The target was a MurNAc-LAA domain-containing protein from Bacillota.

Target sequence: MTKKTKTRKWTRNIAFLMVCSLFLLMTPIHANEQANVMTATVMIDPGHGSIDSGAIAYNGQYEKDLTLEYALKIGADIQALDPTISVIYTRTDDTLQWVNENTTENFEWDDLMGRSNMVNQISPDYFLCLHFNSAEDPSAFGYEAFVRQEDTATQQVYSLMSRKFADLGYSYDLGLMSTANAPLHMVDLTNSASMLLELGFLSNEYDLSLINDPNMKDNLCMAIAQSYVETIHAR

Starting minibinder: MEWLREGLRLVIEVSELAQKSDSTDGKAFYGFAVIADAFLEYARENEGELSPEDRELYERARKAYKGFRKLFEKRFRAR

A model of the two together, with the target as the first chain:
Amino acid sequence: MTKKTKTRKWTRNIAFLMVCSLFLLMTPIHANEQANVMTATVMIDPGHGSIDSGAIAYNGQYEKDLTLEYALKIGADIQALDPTISVIYTRTDDTLQWVNENTTENFEWDDLMGRSNMVNQISPDYFLCLHFNSAEDPSAFGYEAFVRQEDTATQQVYSLMSRKFADLGYSYDLGLMSTANAPLHMVDLTNSASMLLELGFLSNEYDLSLINDPNMKDNLCMAIAQSYVETIHAR
Amino acid sequence: MEWLREGLRLVIEVSELAQKSDSTDGKAFYGFAVIADAFLEYARENEGELSPEDRELYERARKAYKGFRKLFEKRFRAR
Repeated sequence: MTKKTKTRKWTRNIAFLMVCSLFLLMTPIHANEQANVMTATVMIDPGHGSIDSGAIAYNGQYEKDLTLEYALKIGADIQALDPTISVIYTRTDDTLQWVNENTTENFEWDDLMGRSNMVNQISPDYFLCLHFNSAEDPSAFGYEAFVRQEDTATQQVYSLMSRKFADLGYSYDLGLMSTANAPLHMVDLTNSASMLLELGFLSNEYDLSLINDPNMKDNLCMAIAQSYVETIHAR
Repeated sequence: MEWLREGLRLVIEVSELAQKSDSTDGKAFYGFAVIADAFLEYARENEGELSPEDRELYERARKAYKGFRKLFEKRFRAR
């Protein structure tokens, strides 16, 4: 394909997208035919991945591996509780399909933009950005989350989640923070009802022991799943 | 190419305007970033075909956008 042909193709693609957008605005959309056989869509974003390990836990585990494991369990639990809820993941393995780590000029930017592009193109009803925390002070512990101030649905998810975590004896509730005065990329640049969850400190021996306990792990993932499902059902 | 020149000028002007703004409107920042990334990627892929004047414009756009990305990262924390 010649340079002239490639340029014409790129220009036509942009014009096509603009025309398609205007055309869609002018034609009726059959919402009932497009009616989701799904009750809702939940998208789960396991933090980090590939060359970005995230935090390194007290015992040497990588945050990226823990976020992936927990995300897949949470998603499976949501599906088990209500199979009419669609669960989508940004990734299901260590590969970041939206960035080529060998050719990227700015990995961090391309990673964050790729994740936010994916969320906004899909427009799930709920978006969970899953992380674990870390601090230089190894005594820091607890879980916390960040949501938009106006996002009452996601605030409800956290309220349910925190009560269930307390019933399980999991760590300590550091609180639900608003992003109004400290915006977060994955919360404030996404269109969905978004939570960034910090599910305990990998730098803390106590939290890490709970995070790695098979029974606690299963119970935490189910508690998170139940909190989403109960919120969706109460709509 | 005329549309590319206009796109690169837009990247410069909006990047510089953002530096003078206190806005934390995430959708506005995100929308611009998507468009700017597209223009800059096209220019990078075709850098060898740019006239000297268009290459200079491209380099100015890269610099202005780099400043915008730093501002973006400061206003919208990454995790």

All structures and binding outcomes described here are computed predictions, with no measurements behind them.

## Variant 1: positions 44, 69 and 77

Changing the binder from R to M at position 44, R to K at position 69 and R to N at position 77 left predicted affinity about the same, so the starting design stayed. K69 still lay against target W109. N77 lost contact with target A182 and L184 but kept the backbone hydrogen bonds to P183 and H185, which need no particular side chain. M44 gave up a marginal contact with target E105, and binder R79 lost its salt bridge to target E63.

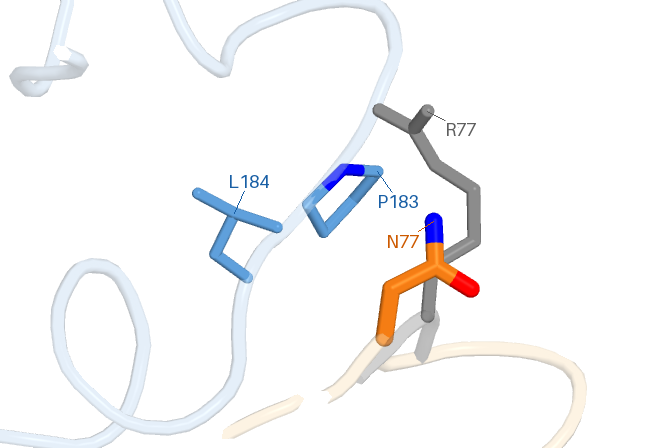
R to N at position 77 near target P183 and L184, with the old binder laid onto the new pose, the old side chain gray, the new one orange and target residues blue. Dashes in these pictures mark polar contacts in a single prediction; the description keeps to bonds found in a majority of the models.

## Variant 2: positions 69, 72 and 75

With R to Q at position 69, F to M at position 72 and R to F at position 75, all in helix 3, the modelled interface improved, making this the best design so far. Q69 and M72 both rested on target W109, although M72 lacked the phenylalanine's contacts with target H185 and L189. Position 75 still only grazed target P183.

The binder shifted, its F76 reached target H185, and its Y30 and R79 gained hydrogen bonds to target S116 and H131, respectively. This reseating may explain the gain, but no single substitution can be credited.

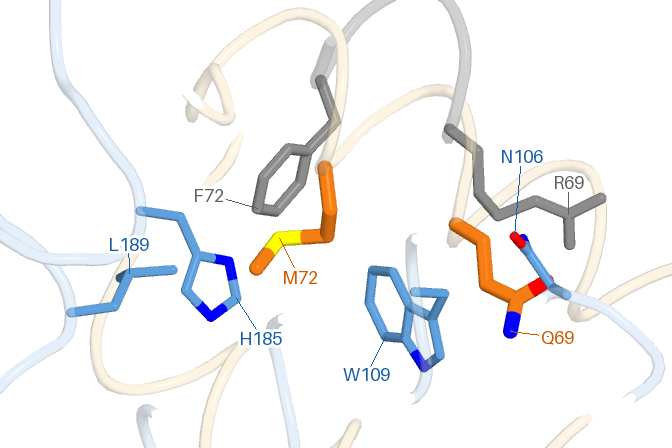
F to M at position 72 and R to Q at position 69, with target N106, W109, H185 and L189.

## Variant 3: position 37

D to V at position 37, in helix 2, ranked worse than the best design so far and was dropped. The aspartate had hydrogen-bonded to target W109, whereas valine made no lasting contact, and binder A33 also came away from that tryptophan. The bond was apparently worth more than relief from the nearby negative charge of target D110.

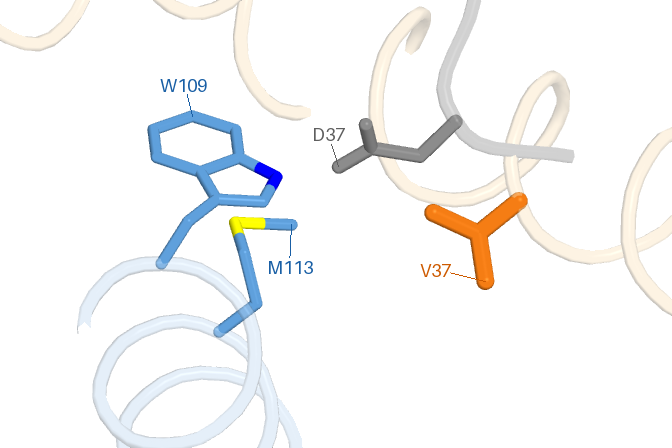
D to V at position 37, with target W109 and M113.

## Variant 4: position 34

Predicted affinity hardly moved with V to D at position 34, and valine was retained. Both side chains merely brushed target M113 and N117, which suggests that this helix 2 position was too peripheral for a new charge to matter.

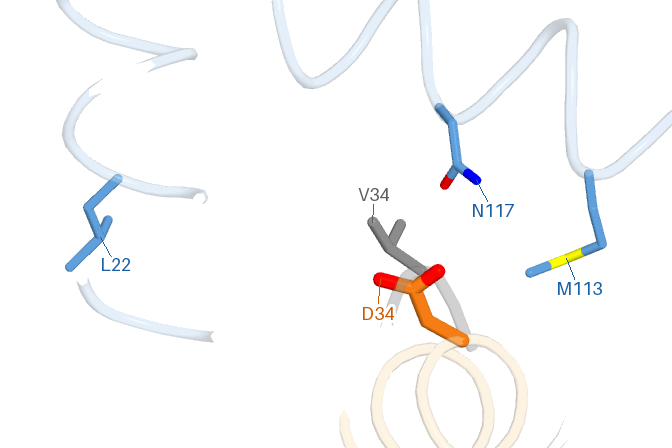
V to D at position 34, with target L22, M113 and N117.

## Variant 5: positions 2, 69 and 78

Together, E to R at position 2, Q to V at position 69 and A to L at position 78 were expected to reduce affinity and were not kept. Position 2 stayed off the target, while V69 and L78 preserved the contacts with target W109 and L112, respectively. The pose moved and binder Y65 gained a hydrogen bond to W109, but these contacts did not explain the decline.

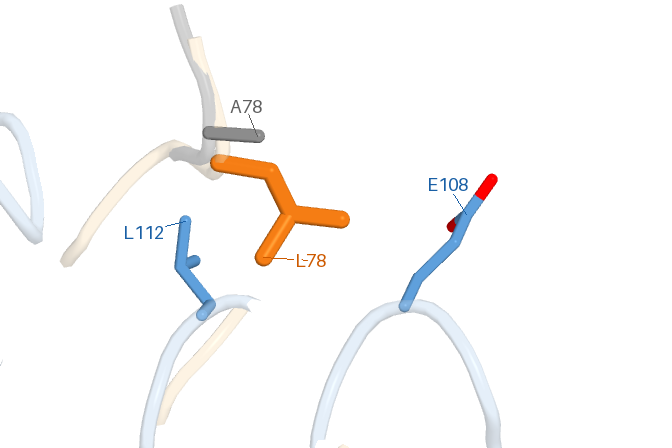
A to L at position 78, with target E108 and L112.

## Variant 6: position 13

Predicted affinity decreased with E to A at position 13, so glutamate stayed. Neither residue at this helix 1 position held a stable contact with the target. The binder did shift, so the effect may have been indirect.

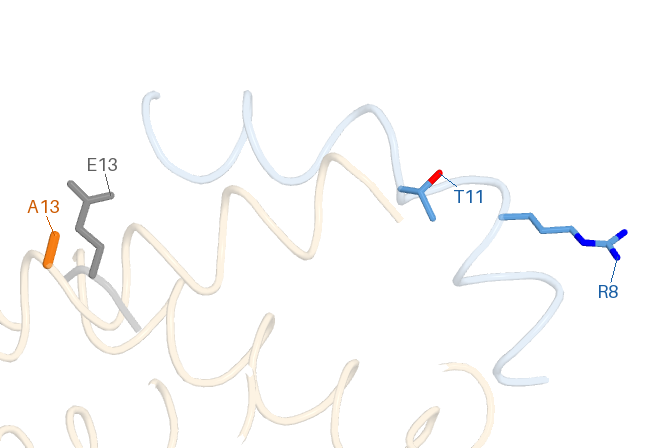
E to A at position 13, with target R8 and T11.

## Variant 7: position 62

R to K at position 62, in helix 3, ranked level with the best design so far and was not adopted. Lysine preserved the salt bridge to target E105, suggesting that either positive side chain could serve. The pose shifted and binder Q69 gained a hydrogen bond to target N106, with no net benefit.

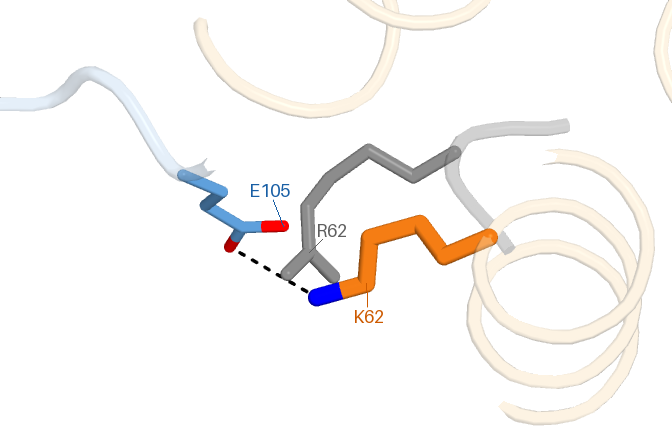
R to K at position 62, with target E105.

## Variant 8: position 69

On its own, Q to N at position 69 was predicted to diminish binding and was rejected. Asparagine still touched target W109, and binder Y65 again formed a hydrogen bond to that residue. The amide sits one carbon closer to the backbone in asparagine, so reach may matter here. That would fit the earlier combinations, in which long lysine was tolerated and short valine accompanied a decline.

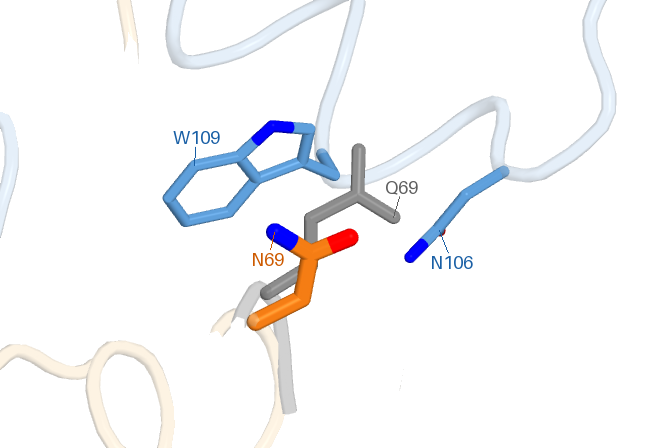
Q to N at position 69, with target N106 and W109.

## Variant 9: positions 37, 39 and 76

After D to F at position 37, F to V at position 39 and F to L at position 76, the modelled interface deteriorated sharply, and all were discarded. F37 replaced the hydrogen bond to target W109 with packing against W109, D110 and M113. In the binder's terminal loop, L76 lost target D188 and picked up L184, while position 39 remained out of contact.

The pose changed, and binder Y30 left target M113 and S116. A bulky ring at 37 may have displaced helix 2, though its effect was not isolated. New contacts, including a salt bridge from binder K66 to target E105, did not compensate.

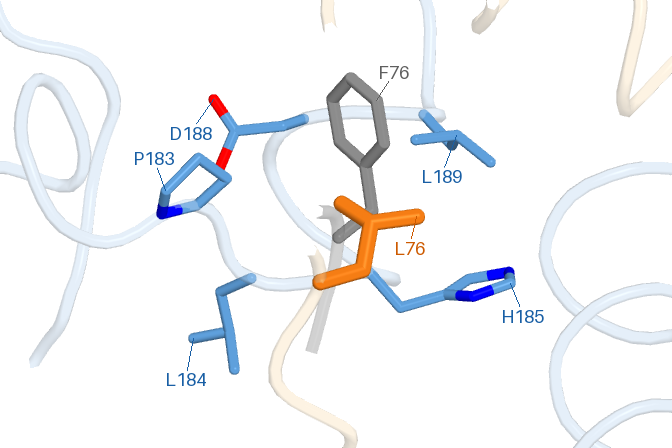
F to L at position 76, with target P183, L184, H185, D188 and L189.

## Variant 10: positions 30, 34 and 39

The combination of Y to E at position 30, V to L at position 34 and F to Y at position 39 ranked worse and was set aside. Y30 had nestled against target M113, S116 and L189 while hydrogen-bonding to S116, N117 and N120. Glutamate kept only the bond to N120. L34 settled against target M113 and N117, and Y39 skimmed target A15, but these additions seemingly could not make up for the tyrosine.

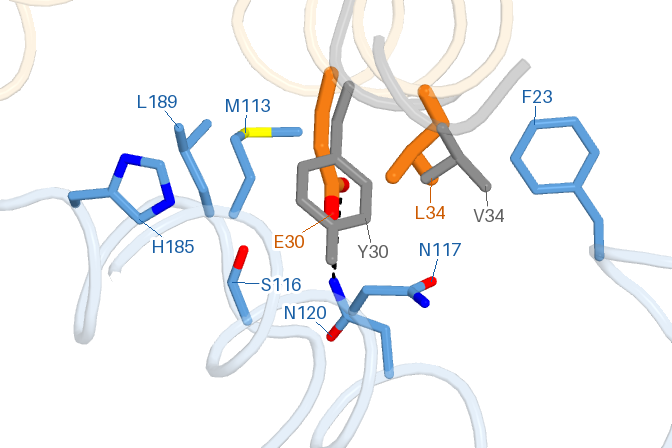
Y to E at position 30 and V to L at position 34, with target residues including M113, S116, N117, N120 and L189.

## Variant 11: positions 6, 37 and 76

E to K at position 6, D to P at position 37 and F to M at position 76 were jointly expected to reduce affinity, and none was carried forward. Position 6 made no steady contact either way. Proline removed the hydrogen bond to target W109 and may also have strained helix 2, since it lacks a backbone NH. M76 held on to target P183 and L189 but lost H185 and D188. Either of these last two substitutions could account for the result.

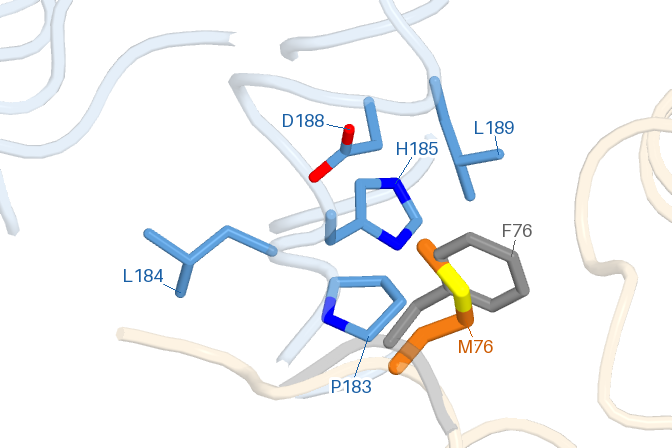
F to M at position 76, with target P183, L184, H185, D188 and L189.

## Variant 12: position 41

E to K at position 41, in helix 2, was predicted to boost binding and joined the substitutions from variant 2 in the best design so far. Neither side chain touched the target consistently, so direct contacts offered no explanation. One possibility is that reversing the charge suited the acidic target surface around E105, E108 and D110 at longer range.

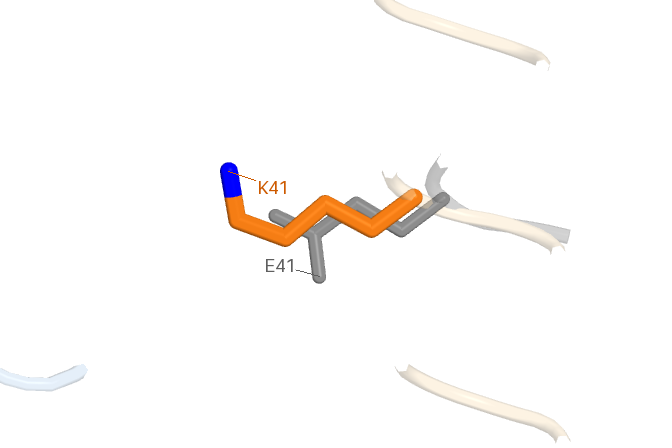
E to K at position 41, with no target residue close enough to be drawn.

## Variant 13: position 10

L to N at position 10 made no appreciable difference to the ranking, and leucine stayed. Unlike leucine, the asparagine in helix 1 lay against target N13 and L17. Binder E13, I35 and E73 also gained contacts with target K9, L17 and W109, respectively. Most of these additions involved the target's N-terminal stretch, outside the main site, and appeared to contribute little.

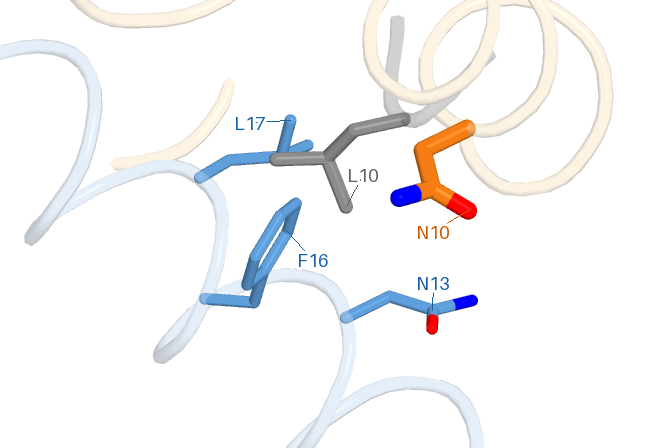
L to N at position 10, with target N13, F16 and L17.

## Variant 14: positions 26, 73 and 75

With G to A at position 26, E to F at position 73 and F to R at position 75, predicted affinity was essentially unchanged, so the set was not kept. F73 packed against target E108, W109 and L112, where glutamate had made only glancing contacts, while positions 26 and 75 remained marginal. In the shifted pose, binder Y30 lost its hold on target S116, so gains and losses may have cancelled.

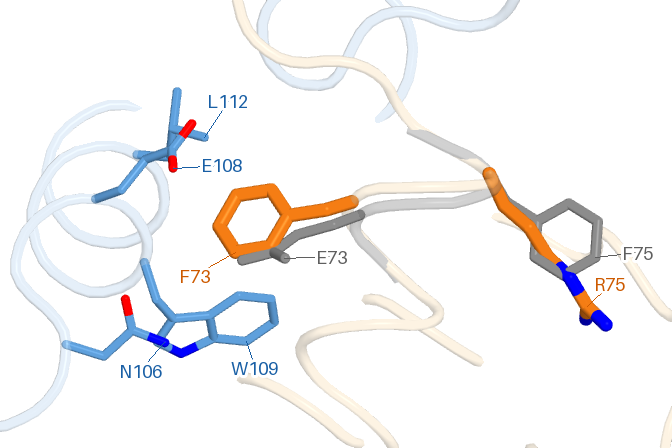
E to F at position 73 and F to R at position 75, with target N106, E108, W109 and L112.

## Variant 15: positions 76, 77 and 79

F to V at position 76, R to Q at position 77 and R to N at position 79 ranked far worse, and the terminal loop was left as it had been. R79 had formed salt bridges with target E63 and E198, plus hydrogen bonds to H48, H131 and the F132 backbone. Short, neutral asparagine scarcely reached them.

V76 lost the phenylalanine's firm packing, and Q77 lay on target L112 without the backbone bonds to P183 and H185. The whole loop seemed to lose its grip as the pose moved, though the individual effects could not be separated.

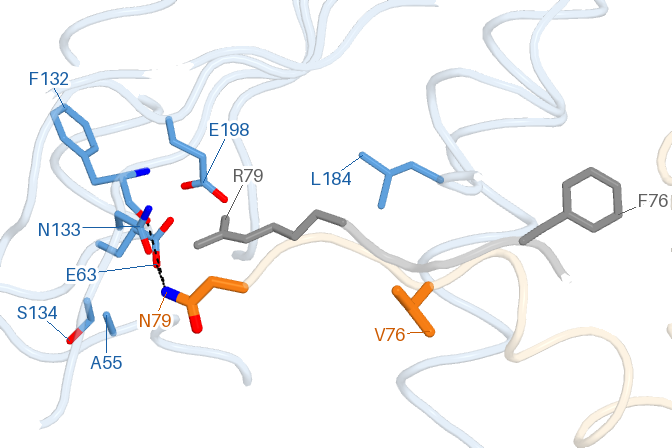
R to N at position 79 and F to V at position 76, with the old binder laid onto the new pose and target residues including E63, F132, L184 and E198.

## Variant 16: position 30

Y to E at position 30, this time alone, decreased predicted affinity and was rejected. Glutamate touched target M113 but lost L189 and the hydrogen bonds to S116, N117 and N120. As in variant 10, the likely reason is that this partly hydrophobic, partly polar patch suited an aromatic ring with a hydroxyl better than a carboxylate.

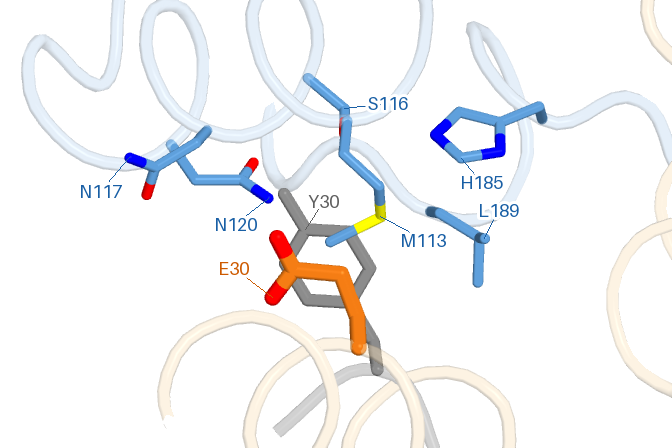
Y to E at position 30, with target M113, S116, N117, N120, H185 and L189.

## Variant 17: position 44

The modelled interface deteriorated with R to N at position 44, so arginine remained. It had extended from helix 2 to rest on target E105, a contact that asparagine did not keep. Lost length and positive charge are plausible causes. Methionine had been tolerated within variant 1, but at that stage the arginine hardly reached E105 and so had less to lose.

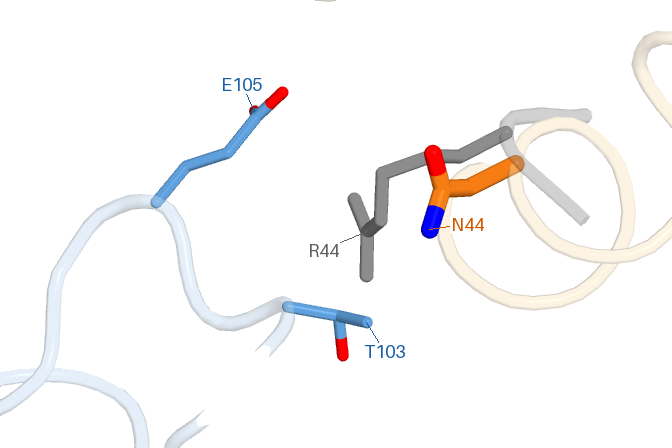
R to N at position 44, with target T103 and E105.

## The final design and what the target favors

The overall best was variant 12, carrying E to K at position 41, R to Q at position 69, F to M at position 72 and R to F at position 75. It ranked far better than the start, and its interface was predicted with confidence.

Final sequence: MEWLREGLRLVIEVSELAQKSDSTDGKAFYGFAVIADAFLKYARENEGELSPEDRELYERARKAYKGFQKLMEKFFRAR

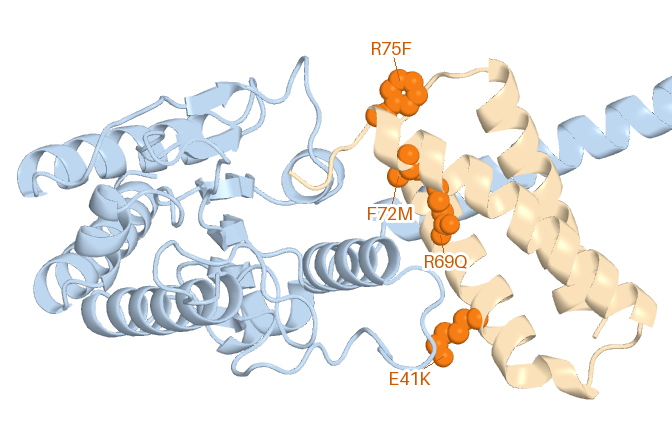
The whole final complex, with the target pale blue, the binder pale orange and side chains that differ from the start shown as orange spheres.

The predictions favor a binder that grips the target helix running from W109 to N120. That means tyrosine at binder position 30 for both packing and hydrogen bonds, and aspartate at 37 to bond with target W109. Binder A33, Y65, Q69 and M72 surround the same tryptophan, with glutamine preferred to the shorter asparagine at 69.

In the binder's terminal loop, they favor an aromatic side chain at 76 against target P183, H185 and L189, backbone pairing at 77, and arginine at 79 reaching target E63 and E198, although this evidence came from combined substitutions. Long positive side chains at 44 and 62 suit target E105, and lysine is preferred to glutamate at 41.

The models argue against a carboxylate at 30, nonpolar replacements at 37, shorter side chains at 44, 69, 76 and 79, and alanine in place of glutamate at 13. Extra contacts elsewhere did not make up for losing the central ones.